How do you grip a greasy loop surrounded by polar chemistry? This site on a DHHA1 domain-containing protein from Helicobacter pylori offers proline and leucine beside polar strands and helices carrying both kinds of charge. A binder has to cover the hydrocarbon while compensating the polar groups for any water it displaces. Ours is a nanobody, and every structure and outcome here is a computed prediction, with no assay behind it.

The target: MGISGLVANNFLKKYSFNRSLCIYRDNKDGYGGSARGDRNFLSQIKTIPLIQAGGHEEAFGLSFAKEDFKKVIKSLQAL

The starting nanobody: QVQLVESGGGLVQPGGRLRLSCAASGFTFSLSSMQWYRQSPGTERELVAAIGWSGSNTDYGDSVKGRFTISRDNAKTTVYLEMNSLKPEDTATYYCSAWKGPNKYWGRGTQVTVSS

Predicted complex (target, then binder):
């Protein structure tokens, strides 16, 4: 039940000093997220087949369908 | 302008096979991850399979893992779902989906019915 849609930070993780990610509820197609990182981090996120990601290497966005929340969070936790 | 057209559905007996196709146009197919979802009446839509833009990364719903295989042909801008060992609980409308930028698009679906 931790996905009530009440907070912008449904998932927040700091992977390192320059790599972090936050997931927030989106209105149309499920969830959105914002990330800070580098080219390799963006490339790593793009390998997750449930996620659409894009933007600048240092700061990029991601999106995924509401049906996929559980699998996506599990994948993001395993990074 | 985004078009996703599923085909290959039909009526099949338990234990049977079907191959679904999704012909895509109106976006850069080779830069998009592609997914299959399914929905039966009275239930929420659920993930069946997903494939990354390069074709090497895949994911599957737990109930279909080992029986279904997703693949893509970027030259034909088509994604496939090979369904083996079909069960009555696989009966659903199967939808292809894709991203164009931050927006998700859905096909109209193709019906798969597994029944004796």
């Amino acid at each position: 039940m931790g996905i009530s849609g009440l907070v912008a930070n449904n998932f927040l993780k700091k992977y390192s000093f320059n790599r972090s990610l936050c997931i927030y509820r989106d209105n149309k197609d499920g969830y959105g997220g914002s990330a800070r990182g580098d080219r390799n981090f963006l490339s790593q996120i793009k390998t997750i087949p449930l996620i659409q990601a894009g933007g600048h290497e240092e700061a990029f966005g991601l999106s995924f369908a509401k049906e996929d929340f559980k699998k996506v969070i599990k994948s993001l936790q395993a990074l | 302008q985004v078009q996703l057209v599923e085909s290959g559905g039909g009526l099949v007996q338990p234990g049977g096979r079907l191959r679904l196709s999704c012909a895509a146009s109106g976006f850069t197919f080779s830069l998009s991850s592609m997914q299959w979802y399914r929905q039966s009446p009275g239930t929420e839509r659920e993930l069946v399979a997903a494939i990354g833009w390069s074709g090497s990364n895949t994911d599957y719903g737990d109930s279909v893992k080992g029986r279904f295989t997703i693949s893509r042909d970027n030259a034909k801008t088509t994604v496939y779902l090979e369904m083996n060992s079909l069960k009555p609980e696989d009966t659903a409308t199967y939808y292809c989906s894709a991203w164009k930028g931050p927006n998700k698009y859905w096909g109209r679906g193709t019906q798969v019915t597994v029944s004796s």

Numbering is sequential along each chain, not by an antibody scheme. Every swap is made in the binder, on the best design so far, called the parent.

Does valine in place of Ala50, with histidine in place of Gly101, weaken or strengthen association? Neither, in the prediction, so the parent stays. Valine in CDR2 touches target Pro49 and Leu50, as alanine does. The CDR3 histidine adds hydrogen bonds to target Asp26 and Gln52, but binder Gln35 loses its bond to the target's Pro49 backbone, and binder Arg45 its salt bridge to target Glu67. Gains and losses may cancel.

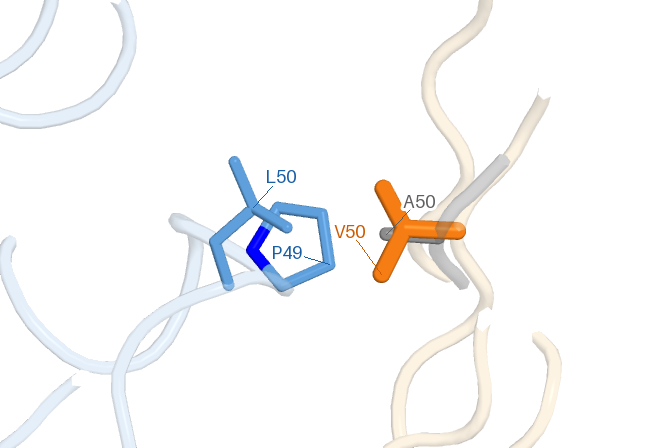
Valine in place of Ala50 beside target Pro49 and Leu50, with the old side chain gray, the new orange and the target blue. These views use one predicted model apiece and draw its polar contacts as dashes; the discussion ignores those that don't recur across predictions.

Does leucine in place of Asn57, with serine in place of Thr58, compromise recognition? Yes, predicted recognition suffers badly, and no reliable binding arrangement emerges. In CDR2, Asn57 hydrogen-bonds to the backbone of target Thr47, which leucine's side chain cannot do. Thr58 only grazes the target, making the lost amide the likelier cause.

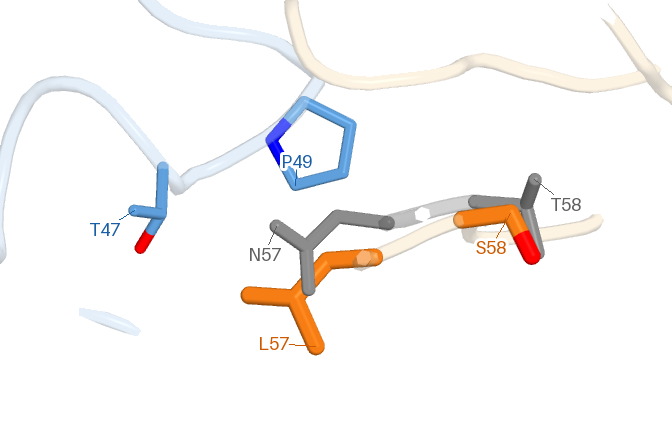
Leucine and serine in place of Asn57 and Thr58, near target Thr47 and Pro49.

Is leucine in place of Asn57 deleterious alongside tyrosine in place of Trp99? Yes, severely so for modelled binding, with no dependable pose. The parent's CDR3 tryptophan lies against target Gln52, Ser63 and Phe64. A smaller ring might cover less, but the leucine prevents us from judging tyrosine alone.

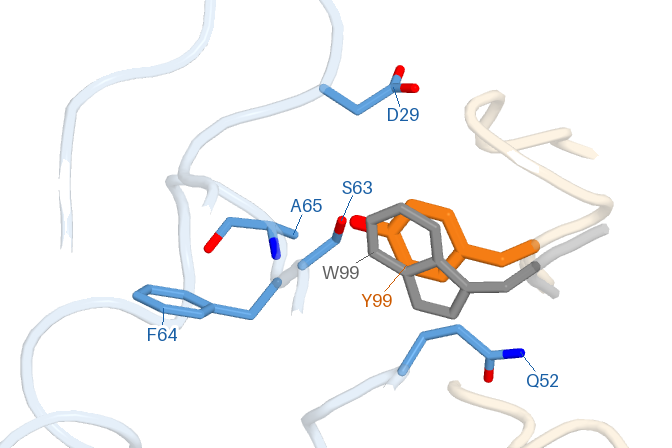
Tyrosine in place of Trp99, overlaid on the parent's pose near target Gln52, Ser63 and Phe64.

Does tyrosine in place of Asp59, with glutamate in place of Lys104, weaken or strengthen association? It greatly weakens the predicted association, leaving the docking uncertain. Tyrosine cannot reproduce Asp59's salt bridge to target Lys71. Lys104 rests on target Ala65, and reversing its charge may also repel the target's nearby acidic residues.

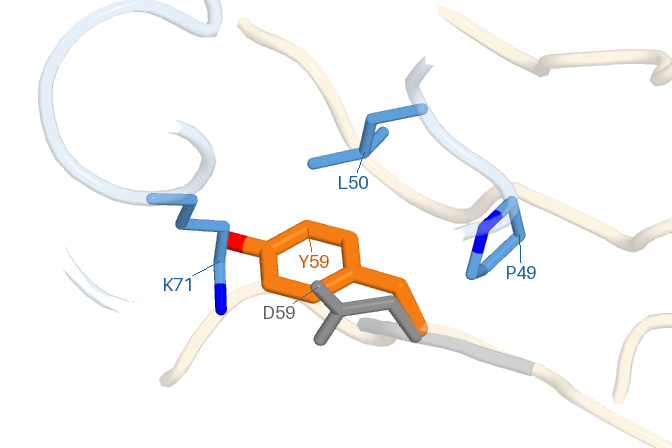
Tyrosine in place of Asp59, overlaid on the parent's pose near target Leu50 and Lys71.

Does phenylalanine in place of Ser33, with methionine in place of Asn57, compromise recognition? Yes, heavily: the prediction finds no convincing fit. Ser33 in CDR1 hydrogen-bonds to the target backbone at Pro49, as Asn57 does at Thr47. The greasy replacements may leave that backbone without partners.

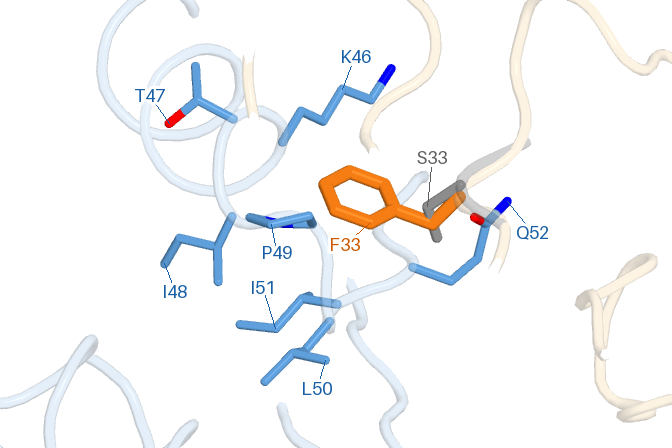
Phenylalanine in place of Ser33, overlaid on the parent's pose along target Lys46 to Gln52.

Is phenylalanine in place of Leu31, with arginine in place of Asn57, deleterious? Yes, predicted binding falls and the pose is uncertain. Leu31 only brushes target Gln52. Arginine can donate hydrogen bonds, but may be too long to stand in for asparagine.

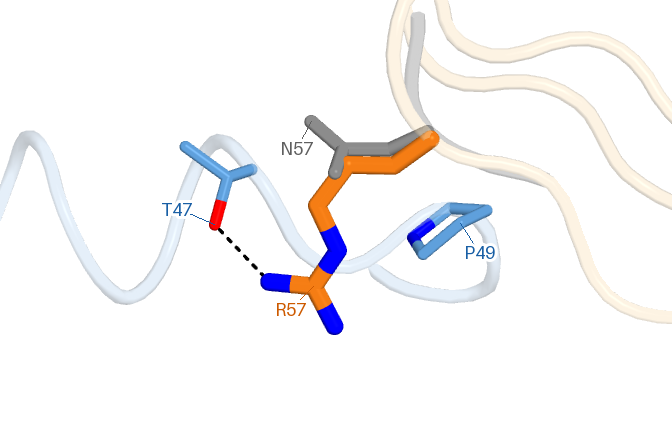
Arginine in place of Asn57, beside target Thr47 and Pro49.

Does lysine in place of Leu31, with glutamate in place of Asn103, weaken or strengthen association? It strengthens the computed association, and both swaps enter the parent. Neither new residue holds a lasting contact with the target, so the contacts do not explain the gain.

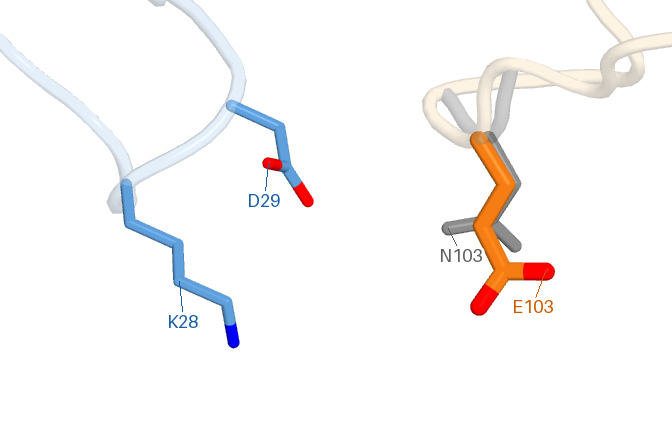
Glutamate in place of Asn103, with target Lys28 and Asp29.

Does glycine in place of Pro102, with arginine in place of Lys104, compromise recognition? Yes, modelled recognition drops sharply, with no trustworthy pose. Pro102 hardly reaches target Ser63, but its ring may stiffen CDR3 where glycine would loosen it. Arginine keeps lysine's charge while bringing a broader tip toward target Ala65.

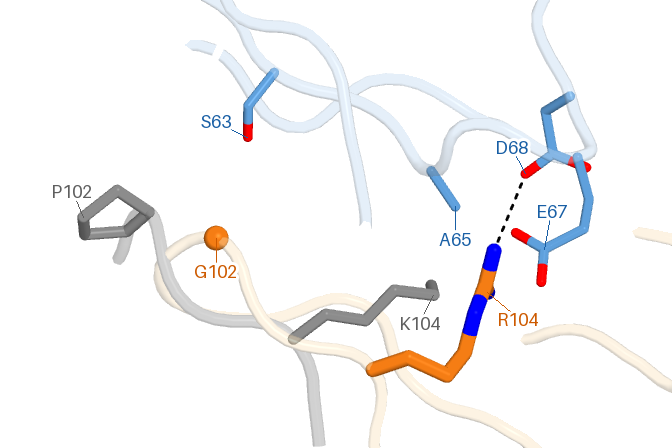
Glycine and arginine in place of Pro102 and Lys104, near target Ser63 and Ala65.

Is tyrosine in place of Ala50, with leucine in place of Ile51, deleterious? Yes, predicted binding is far poorer and the placement unresolved. Ala50 fits its methyl against target Pro49 and Leu50, where an aromatic ring probably lacks room. Binder Ile51 has little direct contact to lose.

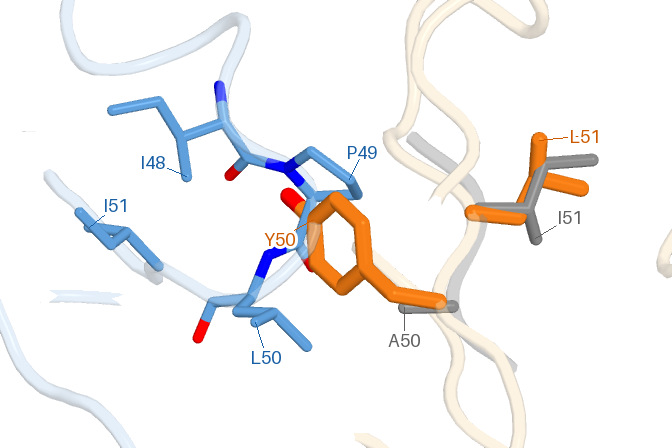
Tyrosine and leucine in place of Ala50 and Ile51, overlaid on the parent's pose near target Pro49 and Leu50.

Does leucine in place of Asn57, with threonine in place of Trp99, weaken or strengthen association? It weakens it greatly in the model, which cannot place the binder securely. Besides the lost amide near target Thr47, threonine is probably too small to cover the strand surface under tryptophan.

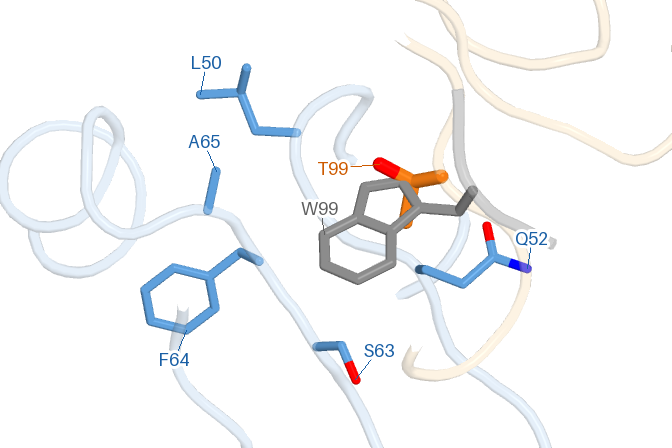
Threonine in place of Trp99, overlaid on the parent's pose near target Gln52, Ser63 and Phe64.

Does isoleucine in place of Ala50, with leucine in place of Gly101, compromise recognition? Yes, the predicted loss is large, with no clear pose. These positions tolerated valine and histidine together. Isoleucine may just overfill the space at target Pro49, or leucine may suit polar target Gln52 poorly.

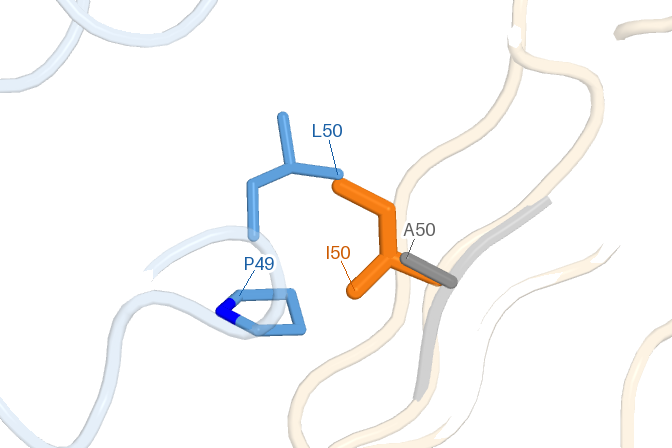
Isoleucine in place of Ala50, overlaid on the parent's pose near target Pro49 and Leu50.

Is threonine in place of Asn57, with glutamine in place of Asp59, deleterious? Yes, strongly so for computed binding, and the docking is doubtful. Polarity alone seems insufficient: threonine has less reach toward target Thr47, and glutamine offers target Lys71 no negative charge.

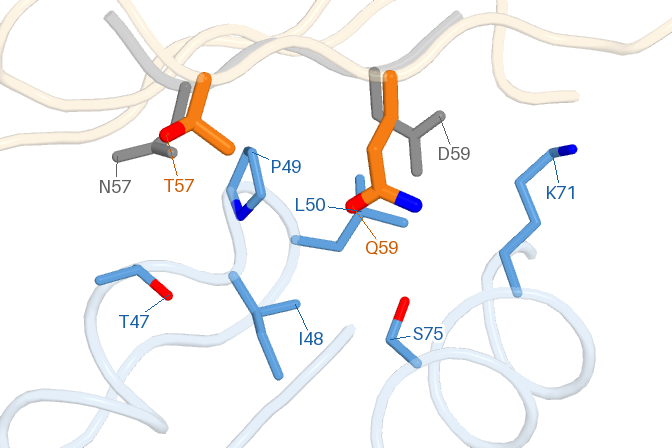
Threonine and glutamine in place of Asn57 and Asp59, near target Thr47 and Lys71.

Does asparagine in place of Gly52, with arginine in place of Trp53, weaken or strengthen association? It greatly strengthens the predicted association, and this becomes the parent. Where glycine scarcely meets the target, asparagine nestles against Thr47 and Pro49 and hydrogen-bonds to the Thr47 backbone. Arginine keeps tryptophan's contact with target Lys46 and adds a bond to the backbone of target Ala53. The binder's Lys31 and Ser33 backbones also bond to target Gln52. Together, these gains seem to outweigh placing arginine near a like charge.

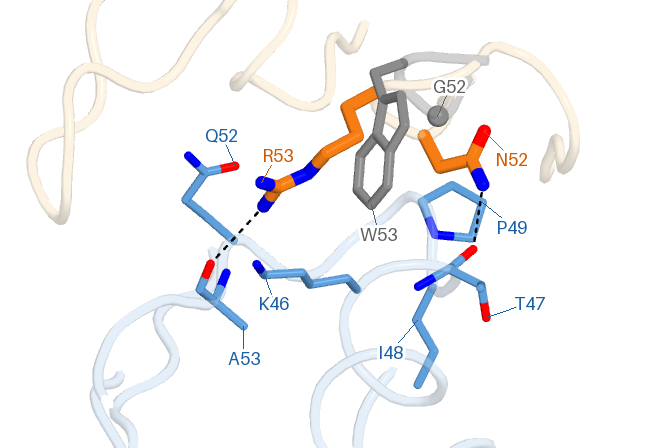
Asparagine and arginine in place of Gly52 and Trp53, near target Lys46, Thr47, Pro49 and Ala53.

Does lysine in place of Arg53, with valine in place of Pro102, compromise recognition? Yes, by a wide predicted margin. Lysine keeps the positive charge near target Lys46 but loses arginine's packing and hydrogen bond, while binder Asn52 lets go of target Thr47. Valine, like proline, only skims target Ser63, so suspicion leans toward the lysine.

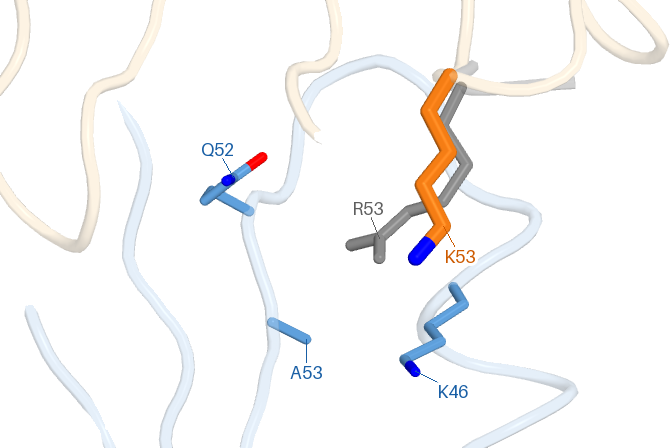
Lysine in place of Arg53, near target Lys46, Gln52 and Ala53.

Is proline in place of Ser33, with tyrosine in place of Trp99, deleterious? No, it is advantageous for predicted binding, and both swaps are kept. Proline trades serine's backbone bond to target Gln52 for packing, and tyrosine retains target Gln52 and Ser63 but gives up Phe64. Although binder Lys31 loses its bond to target Gln52, binder Arg53 and the Gly101 backbone now bond there, and the binder's Pro102 backbone bonds to target Ser63. The pair may help the loops settle.

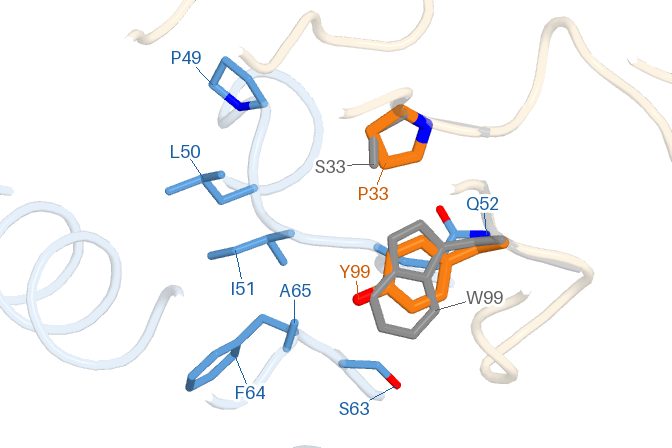
Proline and tyrosine in place of Ser33 and Trp99, near target Gln52, Ser63 and Phe64.

Does methionine in place of Ala50, with glutamine in place of Asn52, weaken or strengthen association? It weakens the modelled association drastically, leaving no credible pose. Both side chains grow longer beside target Pro49, so crowding is plausible, and glutamine may overshoot the backbone of target Thr47.

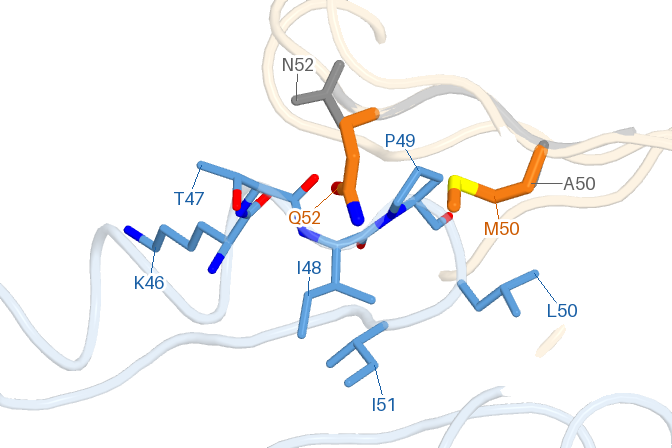
Methionine and glutamine in place of Ala50 and Asn52, overlaid on the parent's pose near target Thr47, Pro49 and Leu50.

Does leucine in place of Pro33, with isoleucine in place of Pro102, compromise recognition? Yes, predicted recognition is much worse. Leucine contacts target Leu50 instead of Gln52, and isoleucine loses the backbone bond to target Ser63. Binder Gln35, Ala50 and Asn52 also shed contacts, suggesting that the interface shifts without the rigid prolines.

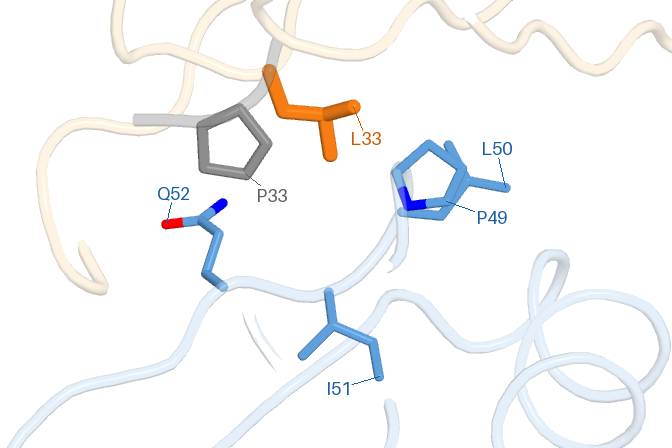
Leucine in place of Pro33, along target Pro49 to Gln52.

The best design therefore carries Lys31, Pro33, Asn52, Arg53, Tyr99 and Glu103. It is predicted to bind far better than the start, with a confidently modelled interface.

Its sequence: QVQLVESGGGLVQPGGRLRLSCAASGFTFSKSPMQWYRQSPGTERELVAAINRSGSNTDYGDSVKGRFTISRDNAKTTVYLEMNSLKPEDTATYYCSAYKGPEKYWGRGTQVTVSS

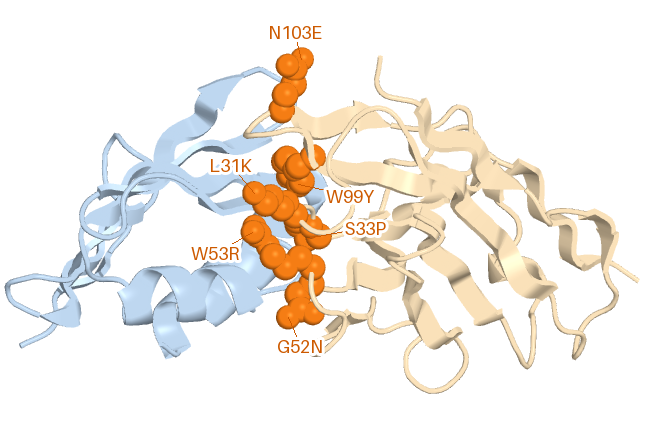
The final complex, with the target pale blue, the binder pale orange and the changed side chains as orange spheres.

What does this target want? The predictions favor polar side chains that reach its backbone: on the binder, amides at 35, 52 and 57, and arginine at 53. Against the target's Pro49 and Leu50 they favor a small residue at binder position 50, with framework Leu47 also covering Leu50. Around target Gln52 and Ser63, they favor the binder's Pro33 and Tyr99 as a pair, supported by its Gly101 and Pro102 backbone. On the charged edge, binder Asp59 pairs with target Lys71, while framework Arg45 and Tyr37 meet target Glu67 and Asp68.

The predictions argue against bulk at binder position 50, replacing Asn57, neutralizing Asp59, and giving up Pro33 or Pro102. Even conservative swaps, such as lysine in place of Arg53, deserve caution. Because every trial changes two residues, each single-position preference remains an inference.